# Mutating an antibody against a ribonuclease P protein

The target is the ribonuclease P protein component from Leptotrichiaceae: METIKKSEVFSVIYNKGEKIHTKYTLIFKYIYTPTFGFVASKKIGNAVVRNRLKRIFREVVRLNMNKFSPYCAYVIVAKKTCSQDFETLKYEKIEKDILLGLKRHEKNFNKDNKNISKSHKK

The starting antibody Fv, with its heavy chain (HC) and light chain (LC) each numbered sequentially, is: VH: EVQLVQSGAEVKKPGESLKISCKGSGYSSDIPAVGWVRQMPGKGLEWMGLIFSDVNTQEYSPSFQGQVTISADKSITTAYLQWSSLKASDTAMYYCARGDSSRGSFGGSWGQGTLVTVSS VL: DIVMTQTPLSSPVTLGQPASISCRSSQSHVLSGNAKVYSWLQQRPGQPPRLLIYEMSNRASGVPDRFSGSGAGTDFTLKISRVEAEDVGVYYCMQQLRGQITFGGGTKVEIK

Folding the sequences together gives this model.
Amino acid sequence: METIKKSEVFSVIYNKGEKIHTKYTLIFKYIYTPTFGFVASKKIGNAVVRNRLKRIFREVVRLNMNKFSPYCAYVIVAKKTCSQDFETLKYEKIEKDILLGLKRHEKNFNKDNKNISKSHKK
Amino acid sequence: EVQLVQSGAEVKKPGESLKISCKGSGYSSDIPAVGWVRQMPGKGLEWMGLIFSDVNTQEYSPSFQGQVTISADKSITTAYLQWSSLKASDTAMYYCARGDSSRGSFGGSWGQGTLVTVSS
Amino acid sequence: DIVMTQTPLSSPVTLGQPASISCRSSQSHVLSGNAKVYSWLQQRPGQPPRLLIYEMSNRASGVPDRFSGSGAGTDFTLKISRVEAEDVGVYYCMQQLRGQITFGGGTKVEIK
């Protein structure tokens, strides 16, 4: 798994990326070399909390690479709900949350694609 | 949907330089990623490389690394493919293709092609 | 280096009959099971390529439902359920992996 190295790339993804909302994360997605960024701000918790969350996010991506677009970079940002639920948050809960978000996002895109197709045929 | 409009056909001699263009137009003319594809006469498609124009970053196919230059000018929504010294073997049709994150792949939009003929 | 092996090279088909085109990737990334890396393109005579199928099985906008994509592992297939005259052309499988795009050699579909 490759990580995002350049701050310019983060900035472009934040400004132009598609947003995928989950219970515990905000995920930005944009066309680029398939690379990943993991973010937990100081508002989420101390360094131990932030590093554990980022480690969990990395592991979710590593074990589920085939659920992510091979044409895109992603930035996964911890929401405040991670801090609120931290004592009960484990890998499996965050994995389920992220994967459901990706699946919903793909379903909504496919729905929009069908509507555009019908419009063009008229 | 974005249309990609390429520059016109070129007839060149070996050793000459050339820069061909691919311009985004239509409702959303943005070209966040543009790839270039070569098709030699009677042959299949060959991937040359791409540019991520928002960050001005190129990724070349190993076969084309050092052989061509891919660039973009975001201010006019245009990508370029450039040779410093053409060879007869560069005679081919060249296509540009747009990538975007909403499709999950390259090739949602293609240019009409630019025929490049290099002969003495 | 990825090699995309596409068969058959030529597929002459009677109008209204089905056609099936296969593609095999040389990469063992299939152990990850990633359908998202595979696409199909159509190139009609004298025209640029056109996206037909992305992420192995999703039809692109404006593509008729007689086109379908499927696959498992490193093997994937484009099927045309009832070939029409407008389906004449060359079909390419396409893969994106490790930031590189690779095309198959192409399959010419033509009417007998």
């Amino acid at each position: 798994m490759e990580t995002i190295k350049k701050s310019e790339v983060f900035s472009v993804i934040y400004n132009k990326g598609e947003k995928i909302h989950t219970k515990y994360t905000l995920i930005f997605k944009y066309i680029y070399t398939p690379t990943f960024g993991f973010v937990a701000s100081k508002k989420i918790g101390n360094a131990v909390v932030r590093n554990r969350l980022k480690r969990i996010f990395r592991e979710v991506v590593r074990l589920n690479m085939n659920k992510f677009s091979p044409y895109c970079a992603y930035v996964i940002v911890a929401k405040k709900t991670c801090s609120q639920d931290f004592e009960t948050l484990k890998y499996e809960k965050i994995e389920k949350d992220i994967l459901l978000g990706l699946k919903r996002h793909e379903k909504n895109f496919n729905k929009d694609n069908k509507n555009i197709s019908k419009s063009h045929k008229k | 949907e974005v249309q990609l409009v390429q520059s016109g056909a070129e007839v060149k001699k070996p050793g000459e330089s050339l820069k061909i263009s691919c311009k985004g137009s239509g409702y959303s003319s943005d070209i966040p990623a543009v790839g270039w594809v070569r098709q030699m006469p009677g042959k299949g498609l060959e991937w040359m490389g791409l540019i991520f124009s928002d960050v001005n970053t190129q990724e070349y196919s190993p076969s084309f690394q050092g052989q061509v230059t891919i660039s973009a000018d975001k201010s006019i929504t245009t990508a370029y493919l450039q040779w410093s010294s053409l060879k007869a073997s560069d005679t081919a049709m060249y296509y540009c293709a747009r990538g975007d994150s909403s499709r999950g792949s390259f090739g949602g939009s293609w240019g009409q092609g630019t025929l490049v003929t290099v002969s003495s | 280096d990825i090699v995309m092996t596409q068969t058959p090279l030529s597929s002459p088909v009677t109008l209204g009959q089905p056609a099936s085109i296969s593609c095999r990737s040389s990469q063992s990334h299939v152990l990850s099971g990633n359908a998202k890396v595979y696409s199909w393109l159509q190139q009609r005579p004298g025209q640029p390529p056109r996206l037909l199928i992305y992420e192995m099985s999703n039809r692109a906008s404006g593509v008729p439902d007689r086109f379908s994509g499927s696959g498992a592992g490193t093997d994937f297939t484009l099927k045309i359920s009832r070939v029409e005259a407008e389906d004449v052309g060359v079909y390419y499988c396409m893969q994106q992996l490790r930031g590189q795009i690779t095309f198959g050699g192409g399959t010419k579909v033509e009417i007998k």

All structures and changes in binding described here are computed predictions, not measurements.

1. HC T57W, in CDR-H2, is predicted to be very harmful. The threonine only grazes target K6 and Y32, and with tryptophan the complex cannot be modelled with confidence. There may be too little room for the large ring, though no reliable structure confirms this.

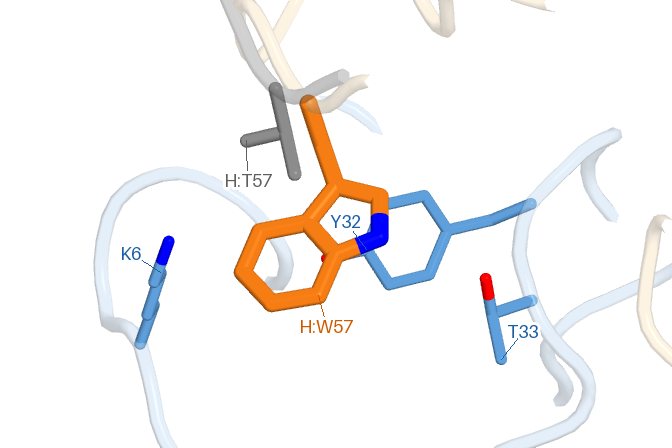
HC T57W near target K6, Y32 and T33, with the old side chain in gray, the new one in orange and target residues in blue. Each close-up shows one of several predicted models, with close polar atoms joined by dashes; the text counts only contacts that most of the models share.

2. HC V55H, in the same loop, comes out far behind in the prediction. Valine nestles against target E8, V9 and V12 on a helix, and Y32 on a loop. The histidine design has no trustworthy placement, which suggests that this patch prefers a compact, nonpolar side chain.

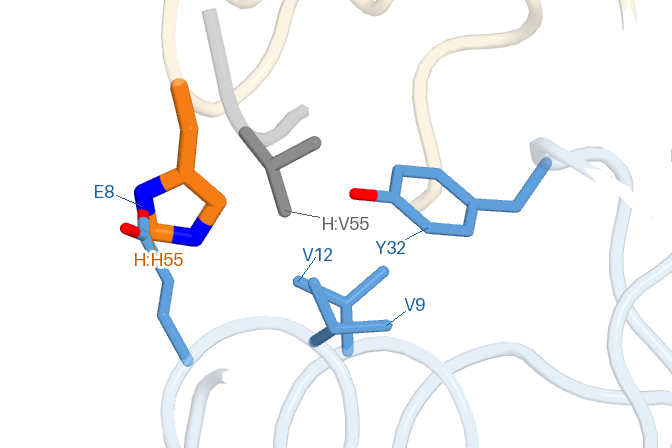
HC V55H, laid onto the parent's pose, with target E8, V9, V12 and Y32.

3. HC D54Y, also in CDR-H2, is predicted to be helpful. Aspartate lies against target V12, K16 and Y30, forming a salt bridge with K16 and a hydrogen bond with Y30. Tyrosine gives up both bonds and rests on V12 and K16, perhaps covering them better with its longer reach. Elsewhere, HC L50 and F52 settle against target Y71, and HC S101 hydrogen-bonds to the backbone of target I31. This design becomes the parent sequence.

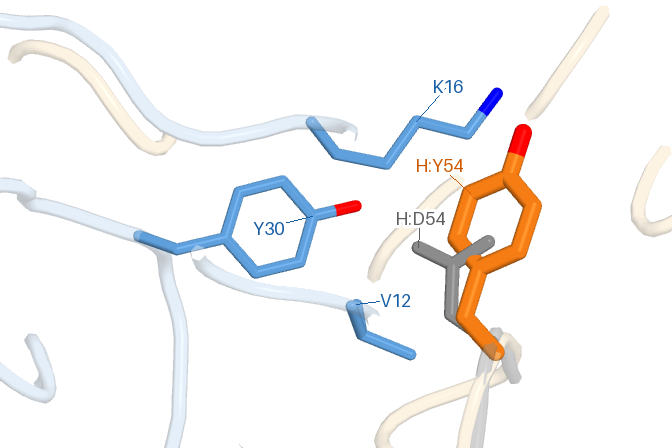
HC D54Y with target V12, K16 and Y30.

4. HC P32M, in CDR-H1, is expected to hurt a great deal. Proline sits against target I31, whereas methionine only brushes Y30 and I31. The newly gained contacts of HC L50, F52 and S101 also disappear. Proline's rigid ring probably holds a loop shape that a flexible side chain cannot.

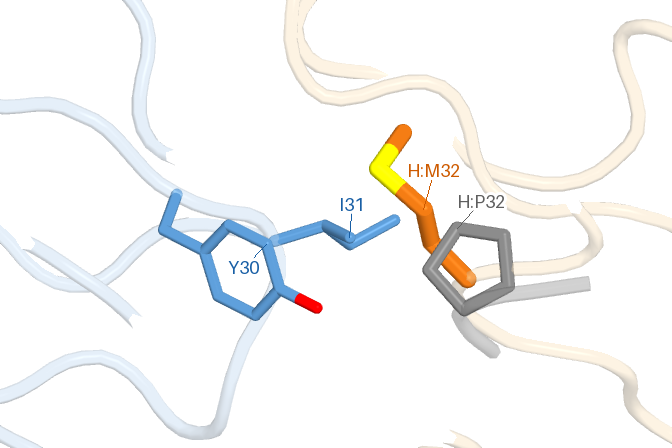
HC P32M beside target Y30 and I31.

5. In CDR-H3, HC G104R falls far behind the parent sequence in the prediction. Glycine makes a backbone-to-backbone hydrogen bond with target Y71. Arginine instead lies along target E106 and F109, hydrogen-bonding to N110 and the E106 backbone. These additions apparently cannot repay the loss of glycine's bond and of other packing on target I31 and Y71.

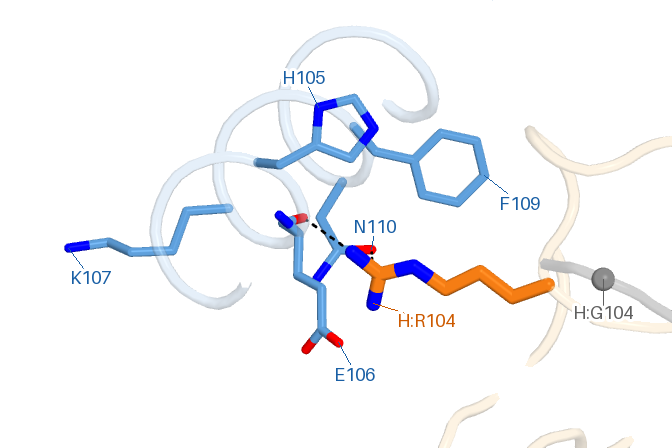
HC G104R with target E106, F109 and N110, the parent laid onto the new pose.

6. HC F106P, further along CDR-H3, is predicted to do substantial harm. Phenylalanine spans target I31 and Y71, while proline reaches only Y71, and HC L50 and F52 lose their contact with that tyrosine. Both the missing aromatic surface and proline's constraint on the backbone could contribute.

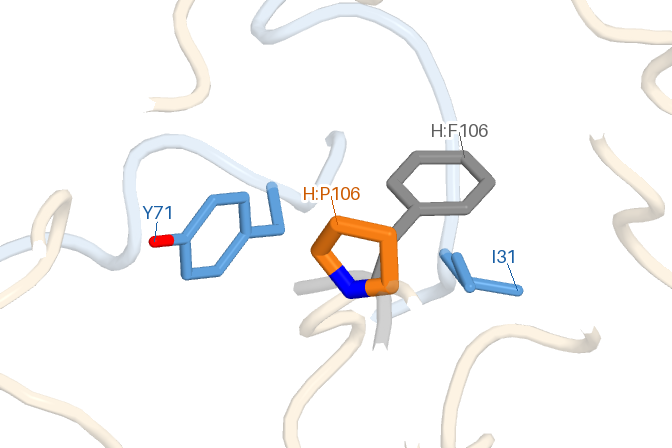
HC F106P with target I31 and Y71.

7. HC E59L, back in CDR-H2, comes out behind in the prediction. Glutamate accepts a hydrogen bond from target T33, which leucine can only skim. The backbone bond between HC G104 and target Y71 is lost as well. The threonine's hydroxyl seems to favor a polar partner.

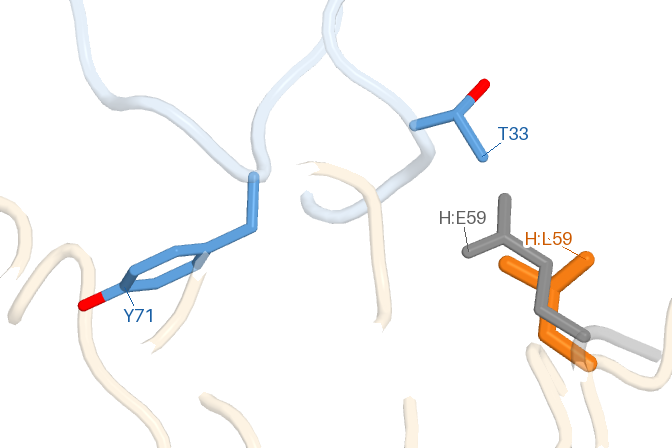
HC E59L near target T33 and Y71.

8. HC G104L, in CDR-H3, is expected to hurt badly. Leucine trades the backbone bond with target Y71 for a glancing contact with F109, and HC P32, L50 and F52 lose packing, just as they do with arginine. Since a charged and a nonpolar replacement fare alike, glycine's small size or backbone freedom is probably what matters.

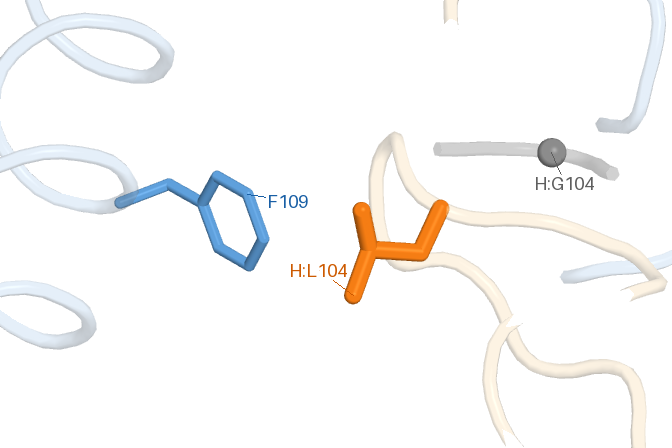
HC G104L with target F109, the parent laid onto the new pose.

9. The prediction puts HC D100R, another CDR-H3 mutation, far behind. Aspartate has only slight contact with target I31 and F109, and arginine finds no stable partner on the target. The antibody shifts, and HC L50 and F52 come away from target Y71. Aspartate may support the loop's shape, a role its direct contacts would not reveal.

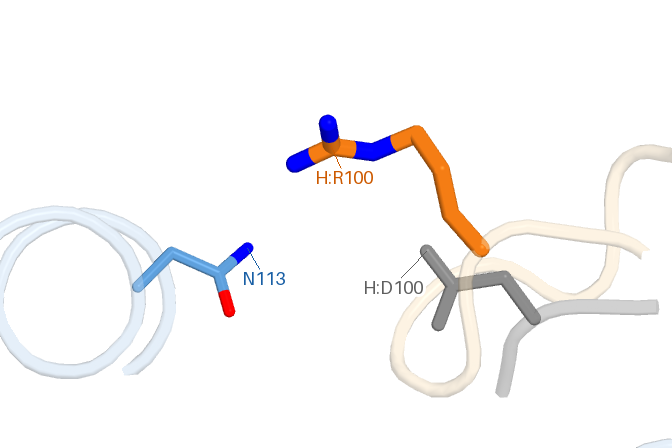
HC D100R with target N113, the parent laid onto the new pose.

10. HC R103S, in the same loop, is predicted to be strongly harmful. Arginine's long side chain leans on target F109, which serine hardly reaches. HC P32, L50 and F52 also lose packing on target I31 and Y71, so the arginine may help seat the wider interface.

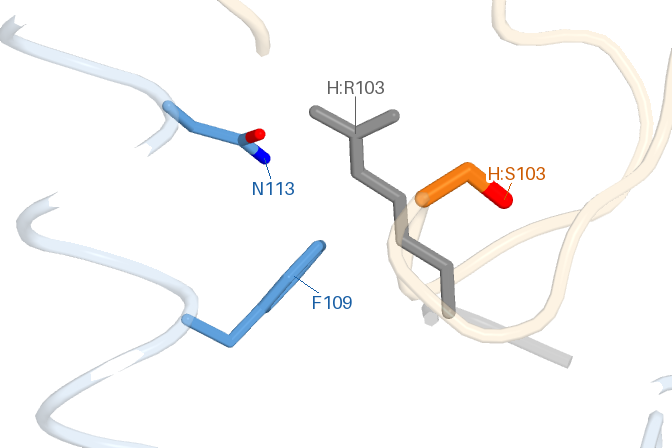
HC R103S beside target F109 and N113.

11. LC R98K, in CDR-L3, comes out ahead in the prediction. Arginine contacts target E2, T33 and P34, with a salt bridge to E2. Lysine keeps only P34, and LC V37 leaves target P70. These contacts do not explain the gain. The mutation joins HC D54Y in the parent sequence.

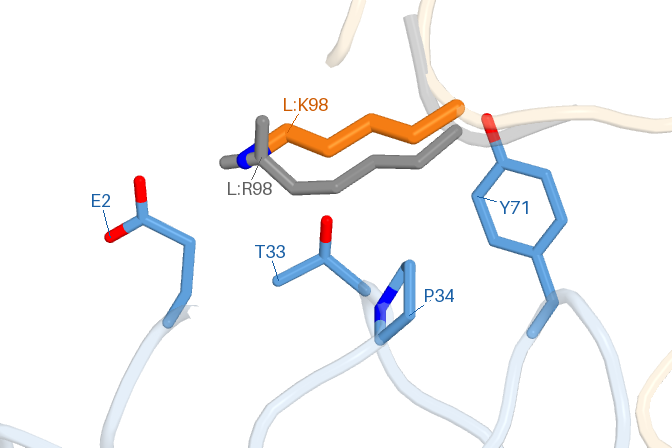
LC R98K with target E2, T33, P34 and Y71.

12. LC G33D, in CDR-L1, is predicted to be harmless, with no clear benefit. A faint contact with target N66 becomes a hydrogen bond from the antibody's backbone. Such a bond may gain little over bonding to water. The parent sequence keeps its glycine.

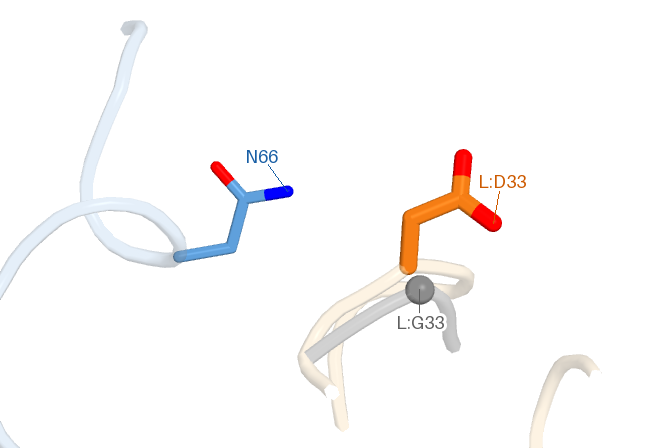
LC G33D next to target N66.

13. LC K36W, also in CDR-L1, is expected to hurt severely. Lysine lies against target K67 and F68 and forms a salt bridge with E106. Tryptophan covers target F68, S69 and P70 and hydrogen-bonds to the N66 backbone, but cannot replace the charge pair. That loss, along with reduced HC packing on target I31 and Y71, plausibly outweighs the new contacts.

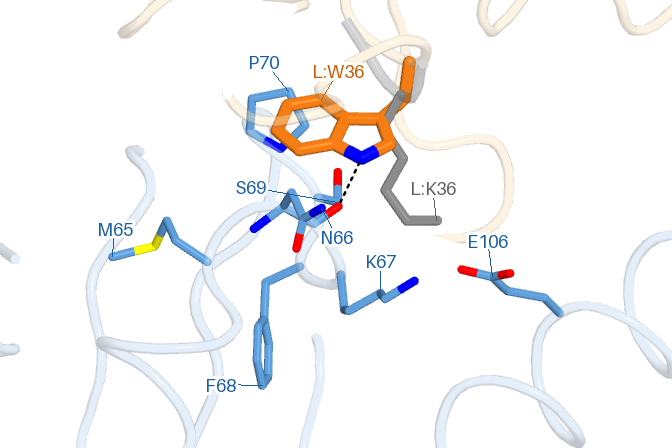
LC K36W with target N66, K67, F68, S69, P70 and E106.

14. HC Y54E, in CDR-H2, comes out about level in the prediction. In the current parent's model, tyrosine contacts target V12, Y30 and I31 and hydrogen-bonds to the I31 backbone. Glutamate keeps V12 and Y30 and adds packing and a salt bridge with K16. An acid is therefore tolerated, and the original aspartate may simply be too short. Tyrosine stays in the parent sequence.

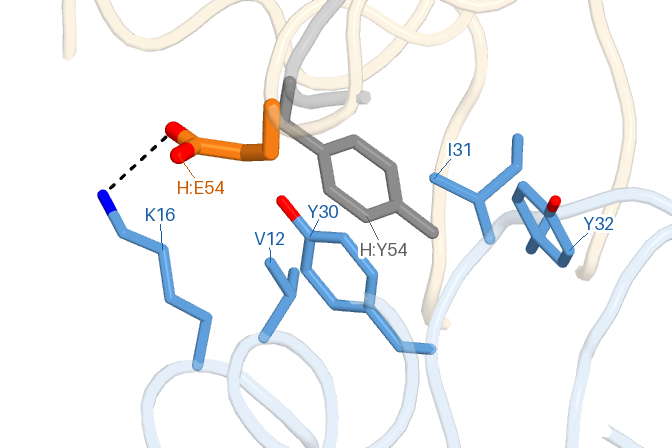
HC Y54E with target V12, K16, Y30, I31 and Y32.

15. LC S61N, in CDR-L2, is expected neither to help nor to hurt. Serine lightly touches target N113, I116 and S117, and asparagine touches K114 just as lightly. Neither seems to contribute much, and the mutation is not carried forward.

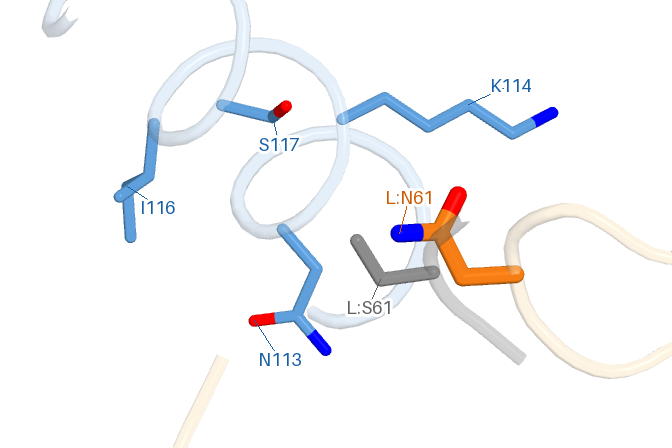
LC S61N near target N113, K114, I116 and S117.

The best overall is design 11, which combines HC D54Y with LC R98K and comes out far ahead of the starting antibody in the prediction. Its interface is modelled with confidence, and its sequence is: VH: EVQLVQSGAEVKKPGESLKISCKGSGYSSDIPAVGWVRQMPGKGLEWMGLIFSYVNTQEYSPSFQGQVTISADKSITTAYLQWSSLKASDTAMYYCARGDSSRGSFGGSWGQGTLVTVSS VL: DIVMTQTPLSSPVTLGQPASISCRSSQSHVLSGNAKVYSWLQQRPGQPPRLLIYEMSNRASGVPDRFSGSGAGTDFTLKISRVEAEDVGVYYCMQQLKGQITFGGGTKVEIK

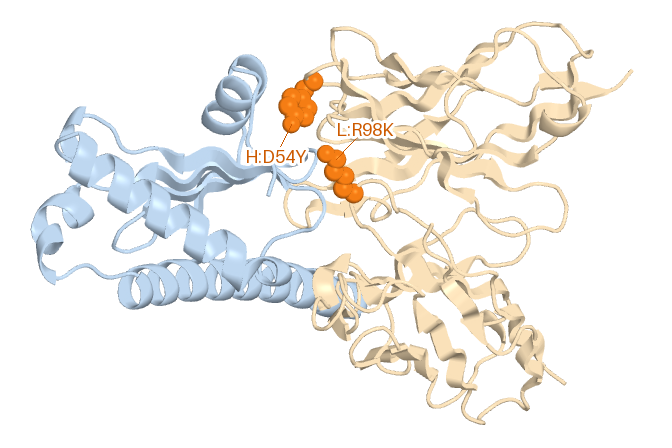
The final complex, with the target in pale blue, the antibody in pale orange and the side chains of HC D54Y and LC R98K as orange spheres.

Against this target, the predictions favor a close, largely nonpolar fit around I31 and Y71. HC P32, A33, F52 and Y54 cover target I31, while HC L50, F52 and F106 and LC I101 gather around target Y71. Among the side chains tried, they prefer proline at HC 32, phenylalanine at HC 106 and glycine at HC 104, whose backbone bonds to that of target Y71.

Around this core, they favor a compact nonpolar residue at HC 55 and one longer than aspartate at HC 54, where tyrosine and glutamate do about equally well. They also favor a hydrogen-bond partner for target T33 at HC 59, a long side chain reaching target F109 at HC 103, and a positive charge facing target E106 at LC 36. Lysine is preferred to arginine at LC 98, while LC 33 and 61 tolerate the small polar replacements tried.

The predictions argue against adding bulk at HC 55, 57, 100 or 104, even where the existing residue hardly meets the target, and against gaining new contacts at the expense of the fit around target I31 and Y71.